User: What chemical problem does this site on the bacterial UPF0102 protein E2O60_00695 pose for a minibinder?

Target: MAVNWNQSKGLHYENLAKKYLVQHGLALLKQNYHCRFGEIDLIMLQQEVLCFIEVKYRNSMKFGGAGSAIPVKKQKKIVKTAMFYIAENDRFKQHPVRFDALLIQQQTDRQTTGINWIQSAFYSE

Starting binder: MNDDYQDYLAFRLFQRIKAALRRRGYRGEARYRRDRATGNVQLEFDDPETFEAFMELLLKVPDNDELGLDLD

Predicted complex (target, then binder):
């Protein structure tokens, strides 16, 4: 069944993103946070900034590379989930919040292969 | 400052992994780019096999690694 391979590859890239961000000085608070409103791939702390990070893996062997943008519907779910996390973890109530994306693109025809960490990929407002 | 120091460490780690890949025979080009205005960081590779090897080596780096570990 290909599902196990795809799930393992997704976890692999999520762990890569975590490792990459730790090497940039972020501290992991939670991986794969889930609540009734949705999920957040990585919750990390960059000094005083509470970062909610969406990890996107793109393998563009299929037609056309997907855009790097996080759809507005998913942005709203992430914000709601982040607010629930803060409600459960009162110590972060006074911390500034940031929503990032970490894009991993393995292969595309004539497109960039690599890692792109986009800080403030969207805002809660 | 701490942000500049962390950026320096991240760049040095990138260079260490790149050097290790060259020693292993990977010839793909790799670039590290930081946009100071946004804080965005981009790694670019012209060769998917070199990028996959880079990812494998990065996963082996300890979370608290500073600039002294042998990646070979």
């Amino acid at each position: 069944m290909a599902v196990n391979w795809n799930q393992s590859k997704g976890l692999h890239y999520e762990n890569l993103a975590k490792k990459y961000l730790v090497q940039h000085g972020l501290a992991l608070l939670k991986q794969n946070y889930h609540c009734r409103f949705g999920e957040i791939d990585l919750i990390m702390l960059q000094q005083e900034v509470l970062c909610f990070i969406e990890v996107k893996y793109r393998n563009s062997m299929k037609f056309g590379g997907a855009g790097s943008a996080i759809p507005v519907k998913k942005q709203k779910k992430i914000v709601k989930t982040a607010m629930f996390y803060i409600a459960e973890n009162d110590r972060f109530k006074q911390h500034p919040v940031r929503f990032d994306a970490l894009l991993i693109q393995q292969q595309t025809d004539r497109q960039t292969t690599g890692i792109n960490w986009i800080q403030s990929a969207f805002y809660s407002e | 400052m701490n942000d500049d120091y962390q950026d320096y460490l991240a760049f040095r780690l990138f260079q260490r992994i790149k050097a290790a890949l060259r020693r292993r025979g990977y010839r793909g080009e790799a670039r590290y780019r930081r946009d100071r205005a946004t804080g965005n960081v981009q790694l670019e590779f012209d060769d998917p096999e070199t990028f996959e090897a880079f990812m494998e080596l990065l996963l082996k780096v300890p979370d608290n690694d500073e600039l002294g570990l042998d990646l070979d």

Reply: The site sets a helix beside a strand and mixes oily side chains with polar ones, so a binder must cover nonpolar surface while satisfying the hydrogen-bonding groups it hides from water. All structures and binding changes here are computed, with no measurement to confirm them. Each round makes replacements in the parent, the best binder so far.

User: Would you expect L43->A with E66->P to loosen the binder's hold?

Reply: No, the predicted hold tightens, and both replacements carry forward. On the binder's second strand, A43 gives up leucine's packing against target Y20 and I115 but keeps the backbone hydrogen bond to I115. Loop residue P66 grazes target Q23, where E66 has no steady contact, and binder P62 loses its bond to Q23. These contacts don't explain the gain.

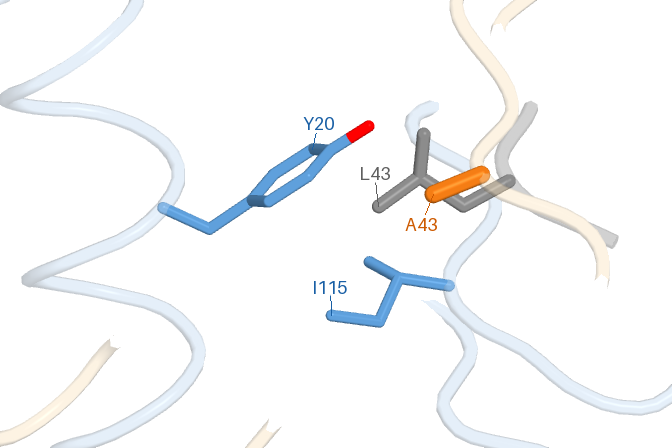
L43->A beside target Y20 and I115, with the old side chain gray, the new one orange and target residues blue. In every panel, a dashed line is a polar contact in that particular model; some don't hold up in repeat predictions, and the text doesn't count them.

User: How does predicted affinity change with L58->T and V61->P?

Reply: It falls sharply, so the parent stays. In the parent, second-helix L58 rests against target L16, K19 and Y20, and the loop backbone at V61 bonds to K19. The variant has no reliable placement. Threonine may cover that patch poorly, or proline may distort the loop.

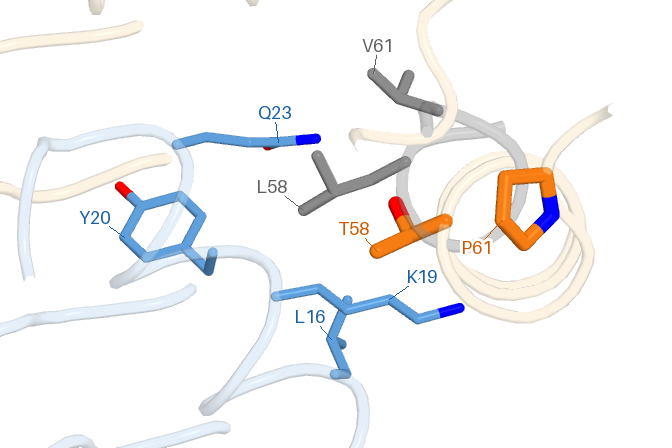
L58->T and V61->P with target L16, K19, Y20 and Q23.

User: Is D3->P bad news for binding?

Reply: No, it's predicted to be neutral, and the parent stays. Early in the first helix, D3 skims target Q46 and Q47, while proline skims only Q47, so there seems little to lose.

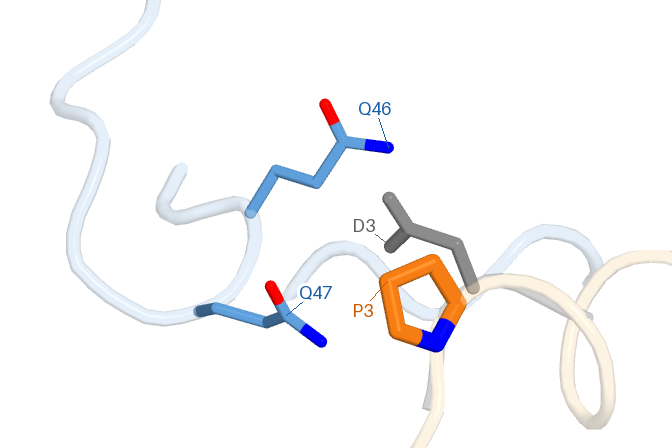
D3->P near target Q46 and Q47.

User: After G39->L, F45->I and F51->M, does the binder attach better?

Reply: No, predicted attachment is far weaker, with no dependable bound structure, and the set is dropped. The parent's G39 and F45 make backbone bonds from the second strand to target Q119 and T113. Its second-helix F51 nestles against target I104, Q106, T113, G114 and I115. Losing aromatic rings could cost packing, but leucine might also strain a backbone suited to glycine.

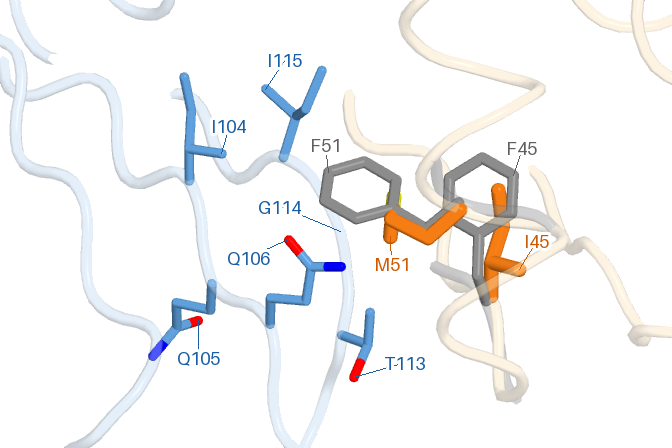
F51->M and F45->I laid onto the parent's pose, with target I104, Q106, T113, G114 and I115.

User: Should N2->Y loosen the hold?

Reply: No, the predicted hold is about the same, and N2 stays. This loop position trades a glancing contact with target Q47 for one with G25, apparently giving the ring little to settle against.

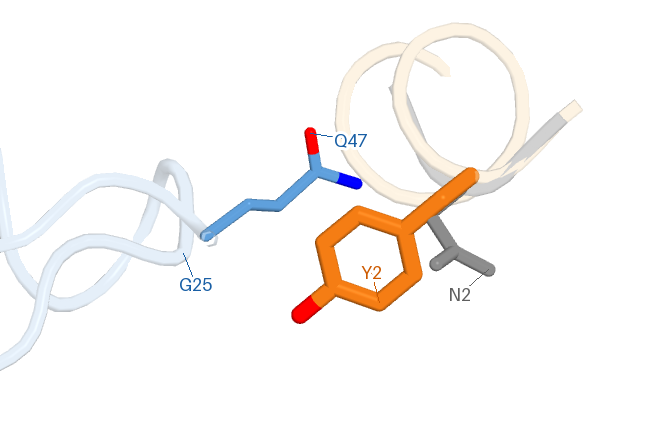
N2->Y near target G25 and Q47.

User: Describe the change in predicted affinity from A10->D with L59->E.

Reply: It drops steeply, and neither is kept. The parent's first-helix A10 lies against target H24, and its second-helix L59 against target L16. The variant cannot be placed with confidence. Burying a carboxylate at either spot could be costly, but this round cannot separate them.

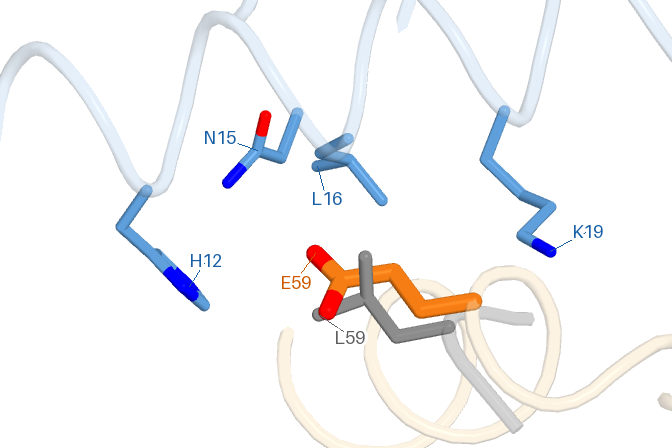
L59->E laid onto the parent's pose, with target H12, N15, L16 and K19.

User: Does N2->Q spell trouble for binding?

Reply: No, predicted binding hardly moves, so the parent remains. The longer amide brushes target Q47 just as asparagine does. Binder P48 gains packing against target Q107, without evident benefit.

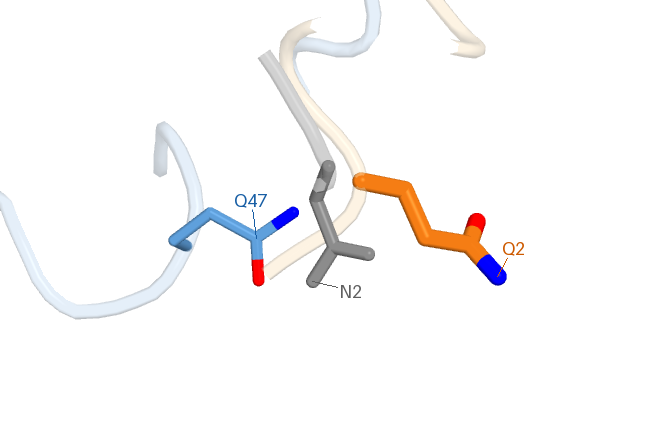
N2->Q beside target Q47.

User: Is attachment better with N40->M and L59->Q?

Reply: No, it is predicted to be much poorer, and both are discarded. On the parent's second strand, N40 touches target I118 and hydrogen-bonds to the Q119 backbone. Methionine lacks that amide, while glutamine puts a polar group where L59 meets target L16. Either could explain why no convincing complex emerges.

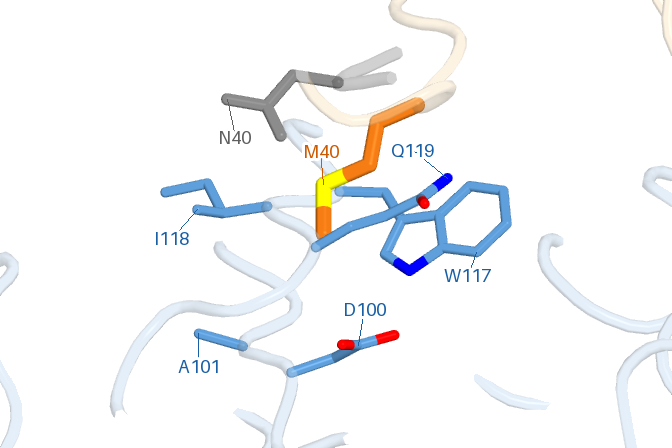
N40->M laid onto the parent's pose, with target W117, I118 and Q119.

User: Would you expect N2->Y, E52->S and L58->V to loosen the hold?

Reply: Yes, the modelled hold loosens greatly, leaving no trustworthy pose, and the parent stays. N2->Y is neutral alone, so suspicion falls on the second helix. Serine may be too short for E52's hydrogen bond to target Q106. Valine, shorter than leucine and less suited to helices, may fail to cover target L16, K19 and Y20.

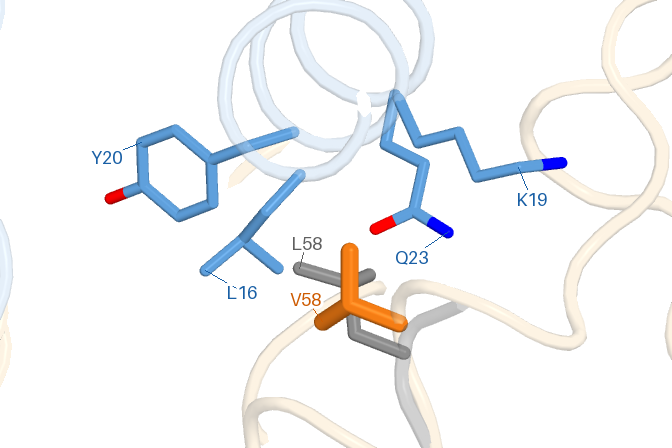
L58->V with target L16, K19, Y20 and Q23.

User: What happens to predicted affinity with Q42->S, P48->R and F51->Q?

Reply: It falls a long way, and none is kept. In the parent, strand residue Q42 leans on target N116, and second-helix P48 skims target Q106, Q107 and T108. Trading F51's broad contact around target I104 and I115 for a polar amide is a plausible cause, though it isn't isolated and the variant's placement is uncertain.

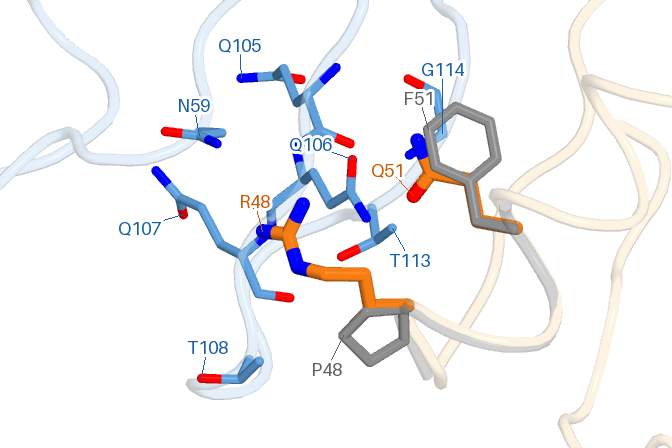
F51->Q and P48->R laid onto the parent's pose, with target Q106, Q107, T108, T113 and G114.

User: Is V41->T bad news for binding?

Reply: No, good news: predicted binding rises greatly, and this becomes the parent. On the second strand, V41 sits against target H24 and W117. Threonine keeps the packing and backbone bond with W117 and adds a hydrogen bond to target Y20. It is nearly valine's shape, so the gain probably comes from giving the tyrosine hydroxyl a partner without adding bulk.

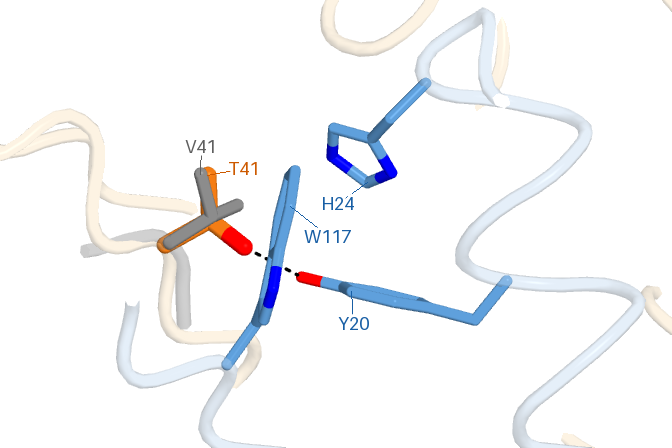
V41->T among target Y20, H24 and W117.

User: Would Q6->A loosen the hold?

Reply: No, the predicted hold is essentially unchanged, and the parent stays. First-helix Q6 rests on target H24 and G25, whereas alanine only grazes them and Q23. That packing appears dispensable.

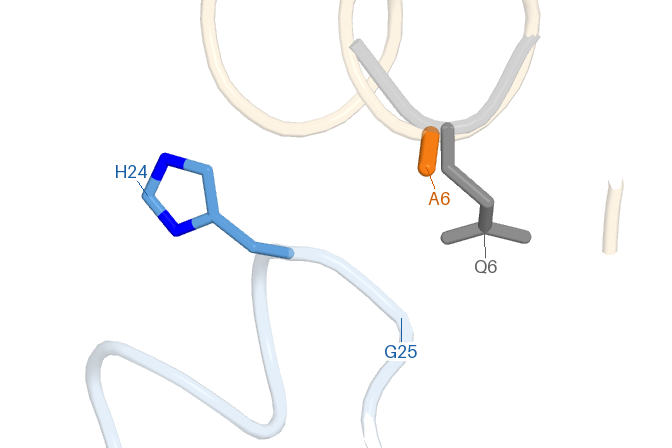
Q6->A beside target H24 and G25.

User: Describe predicted affinity after L13->A, L59->E and P66->A.

Reply: It falls, so the set is dropped. First-helix A13 still meets target Q23, and loop A66 now lies against target V22 and Q23. E59 keeps contact with target L16, loses N15 and hydrogen-bonds to H12. Binder Y32, L58 and V61 also gain packing, so the contacts don't readily explain the loss. Partly burying a charge or removing leucine bulk may outweigh them.

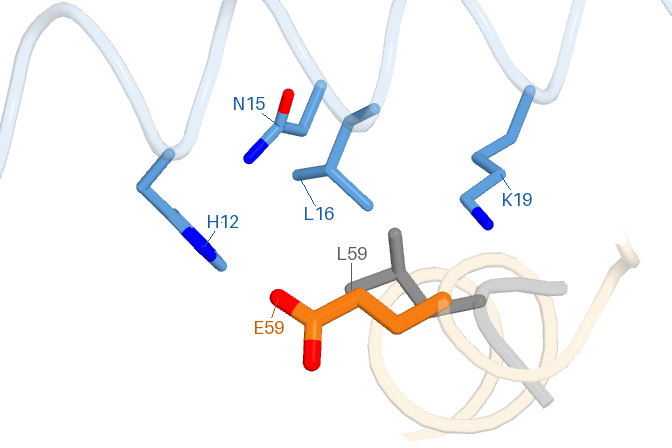
L59->E with target H12, N15, L16 and K19.

User: With T41->Y, E52->N and P66->L, does the binder attach better?

Reply: No, it is predicted to attach far less well, with no credible pose, and the parent stands. In this parent, E52 and P66 only brush target Q106 and Q23, respectively. The likelier culprit is tyrosine, which may be too large to fit beside target W117 and reproduce T41's bond to target Y20.

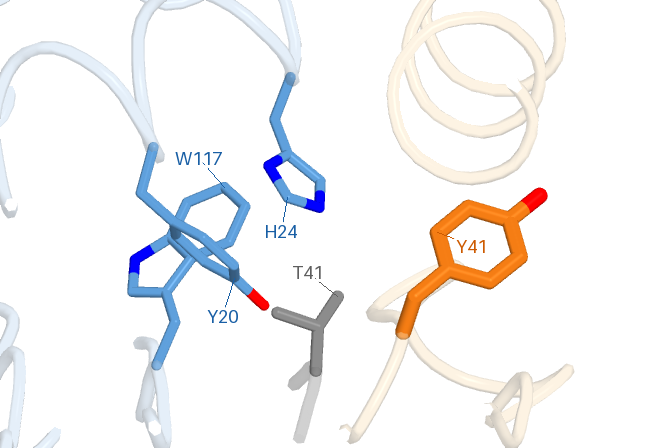
T41->Y laid onto the parent's pose, with target Y20, H24 and W117.

User: Do you expect A10->S to loosen the hold?

Reply: No, the computed hold stays level, and A10 remains. Serine keeps the contact with target H24 and bonds to the Q23 backbone. Binder Q6 and P62 also gain bonds to target Q23, and binder Y32 meets target H24. The new bonds may merely replace ones made with water.

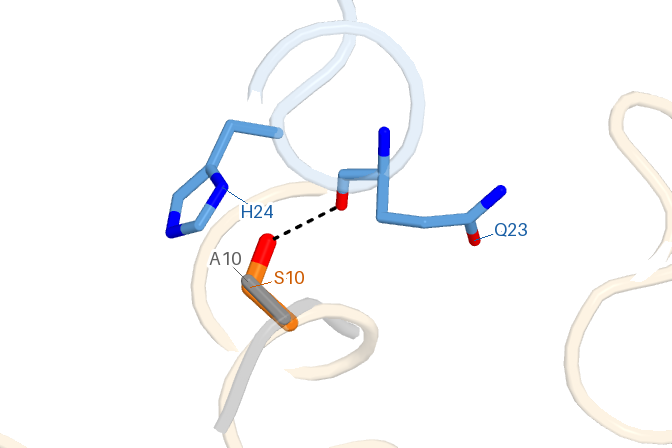
A10->S beside target Q23 and H24.

User: How does predicted affinity respond to L13->P with T41->V?

Reply: It falls heavily, and both are rejected. V41 loses threonine's bonds to target Y20 and W117, and P13 scarcely reaches target Q23. The binder shifts, with Q6, A10 and F45 losing their packing against target G25, H24 and G114, respectively. Removing the hydroxyl probably hurts, but earlier designs pair with W117 using valine, so proline may also disrupt the first helix.

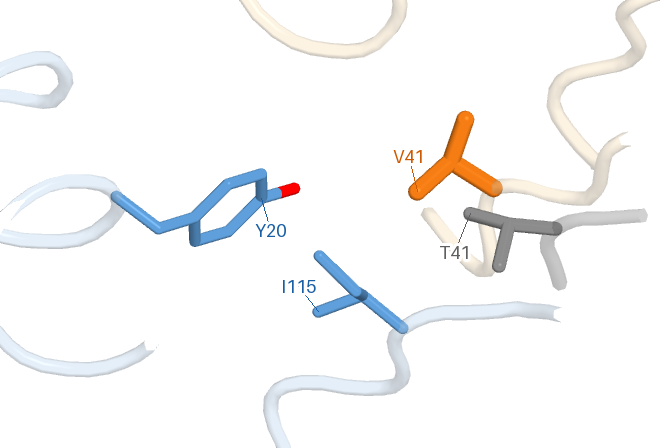
T41->V with target Y20 and I115, the old binder laid onto the new pose.

User: Are D3->P, Q6->A and E44->L bad news together?

Reply: No, predicted binding improves, and all three carry forward. P3 settles against target Q47, which D3 only skims, while A6 eases off target H24 and G25. Second-strand position 44 grazes target T113 before and after. The first two replacements are neutral singly, which suggests E44->L or a combined effect, but the contacts don't settle it.

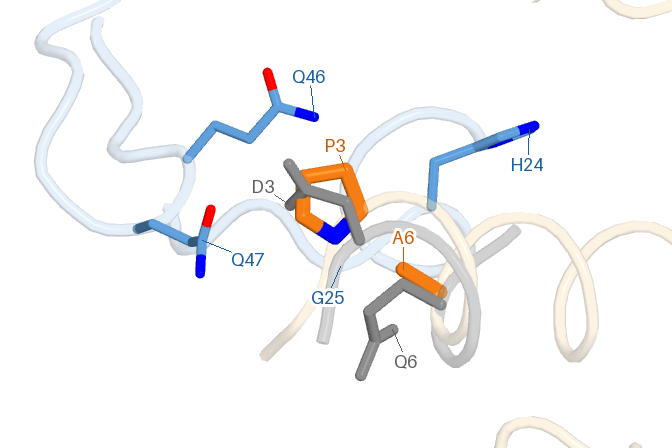
Q6->A and D3->P with target H24, G25, Q46 and Q47.

User: Which design comes out best overall?

Reply: The one carrying D3->P, Q6->A, V41->T, L43->A, E44->L and E66->P, which is predicted to bind far better than the start, with a confidently modelled interface.

Its sequence: MNPDYADYLAFRLFQRIKAALRRRGYRGEARYRRDRATGNTQALFDDPETFEAFMELLLKVPDNDPLGLDLD

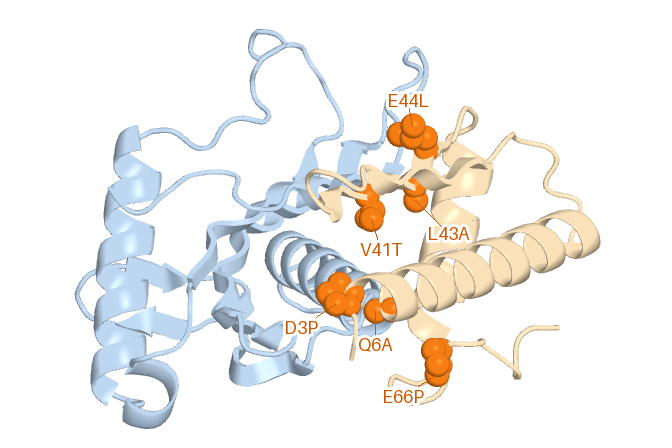
The final complex, target pale blue and binder pale orange, with side chains that differ from the start as orange spheres.

User: So what does this target want from a binder?

Reply: The predictions favor a strand whose backbone at binder positions 39, 41, 43 and 45 bonds to target Q119, W117, I115 and T113. The clearest side-chain preference is threonine at 41, offering a compact hydroxyl to target Y20. Alanine suffices at 43, and the amide of binder N40 reaches the target backbone.

They also favor a hydrophobic face on the second helix: aromatic F51 against target I104 and I115, with M55, L58 and L59 around target L16. Binder D63 adds salt bridges to target K18 and K19, though neither it nor M55 is varied.

The predictions argue against shorter branched residues at binder position 58, polar ones at 59, losing the ring at 51, bulk at 41, charge at 10 and proline at 13, although each warning comes from combined replacements. Binder positions 2, 3 and 6 look tolerant, and extra contacts alone do not ensure stronger predicted binding.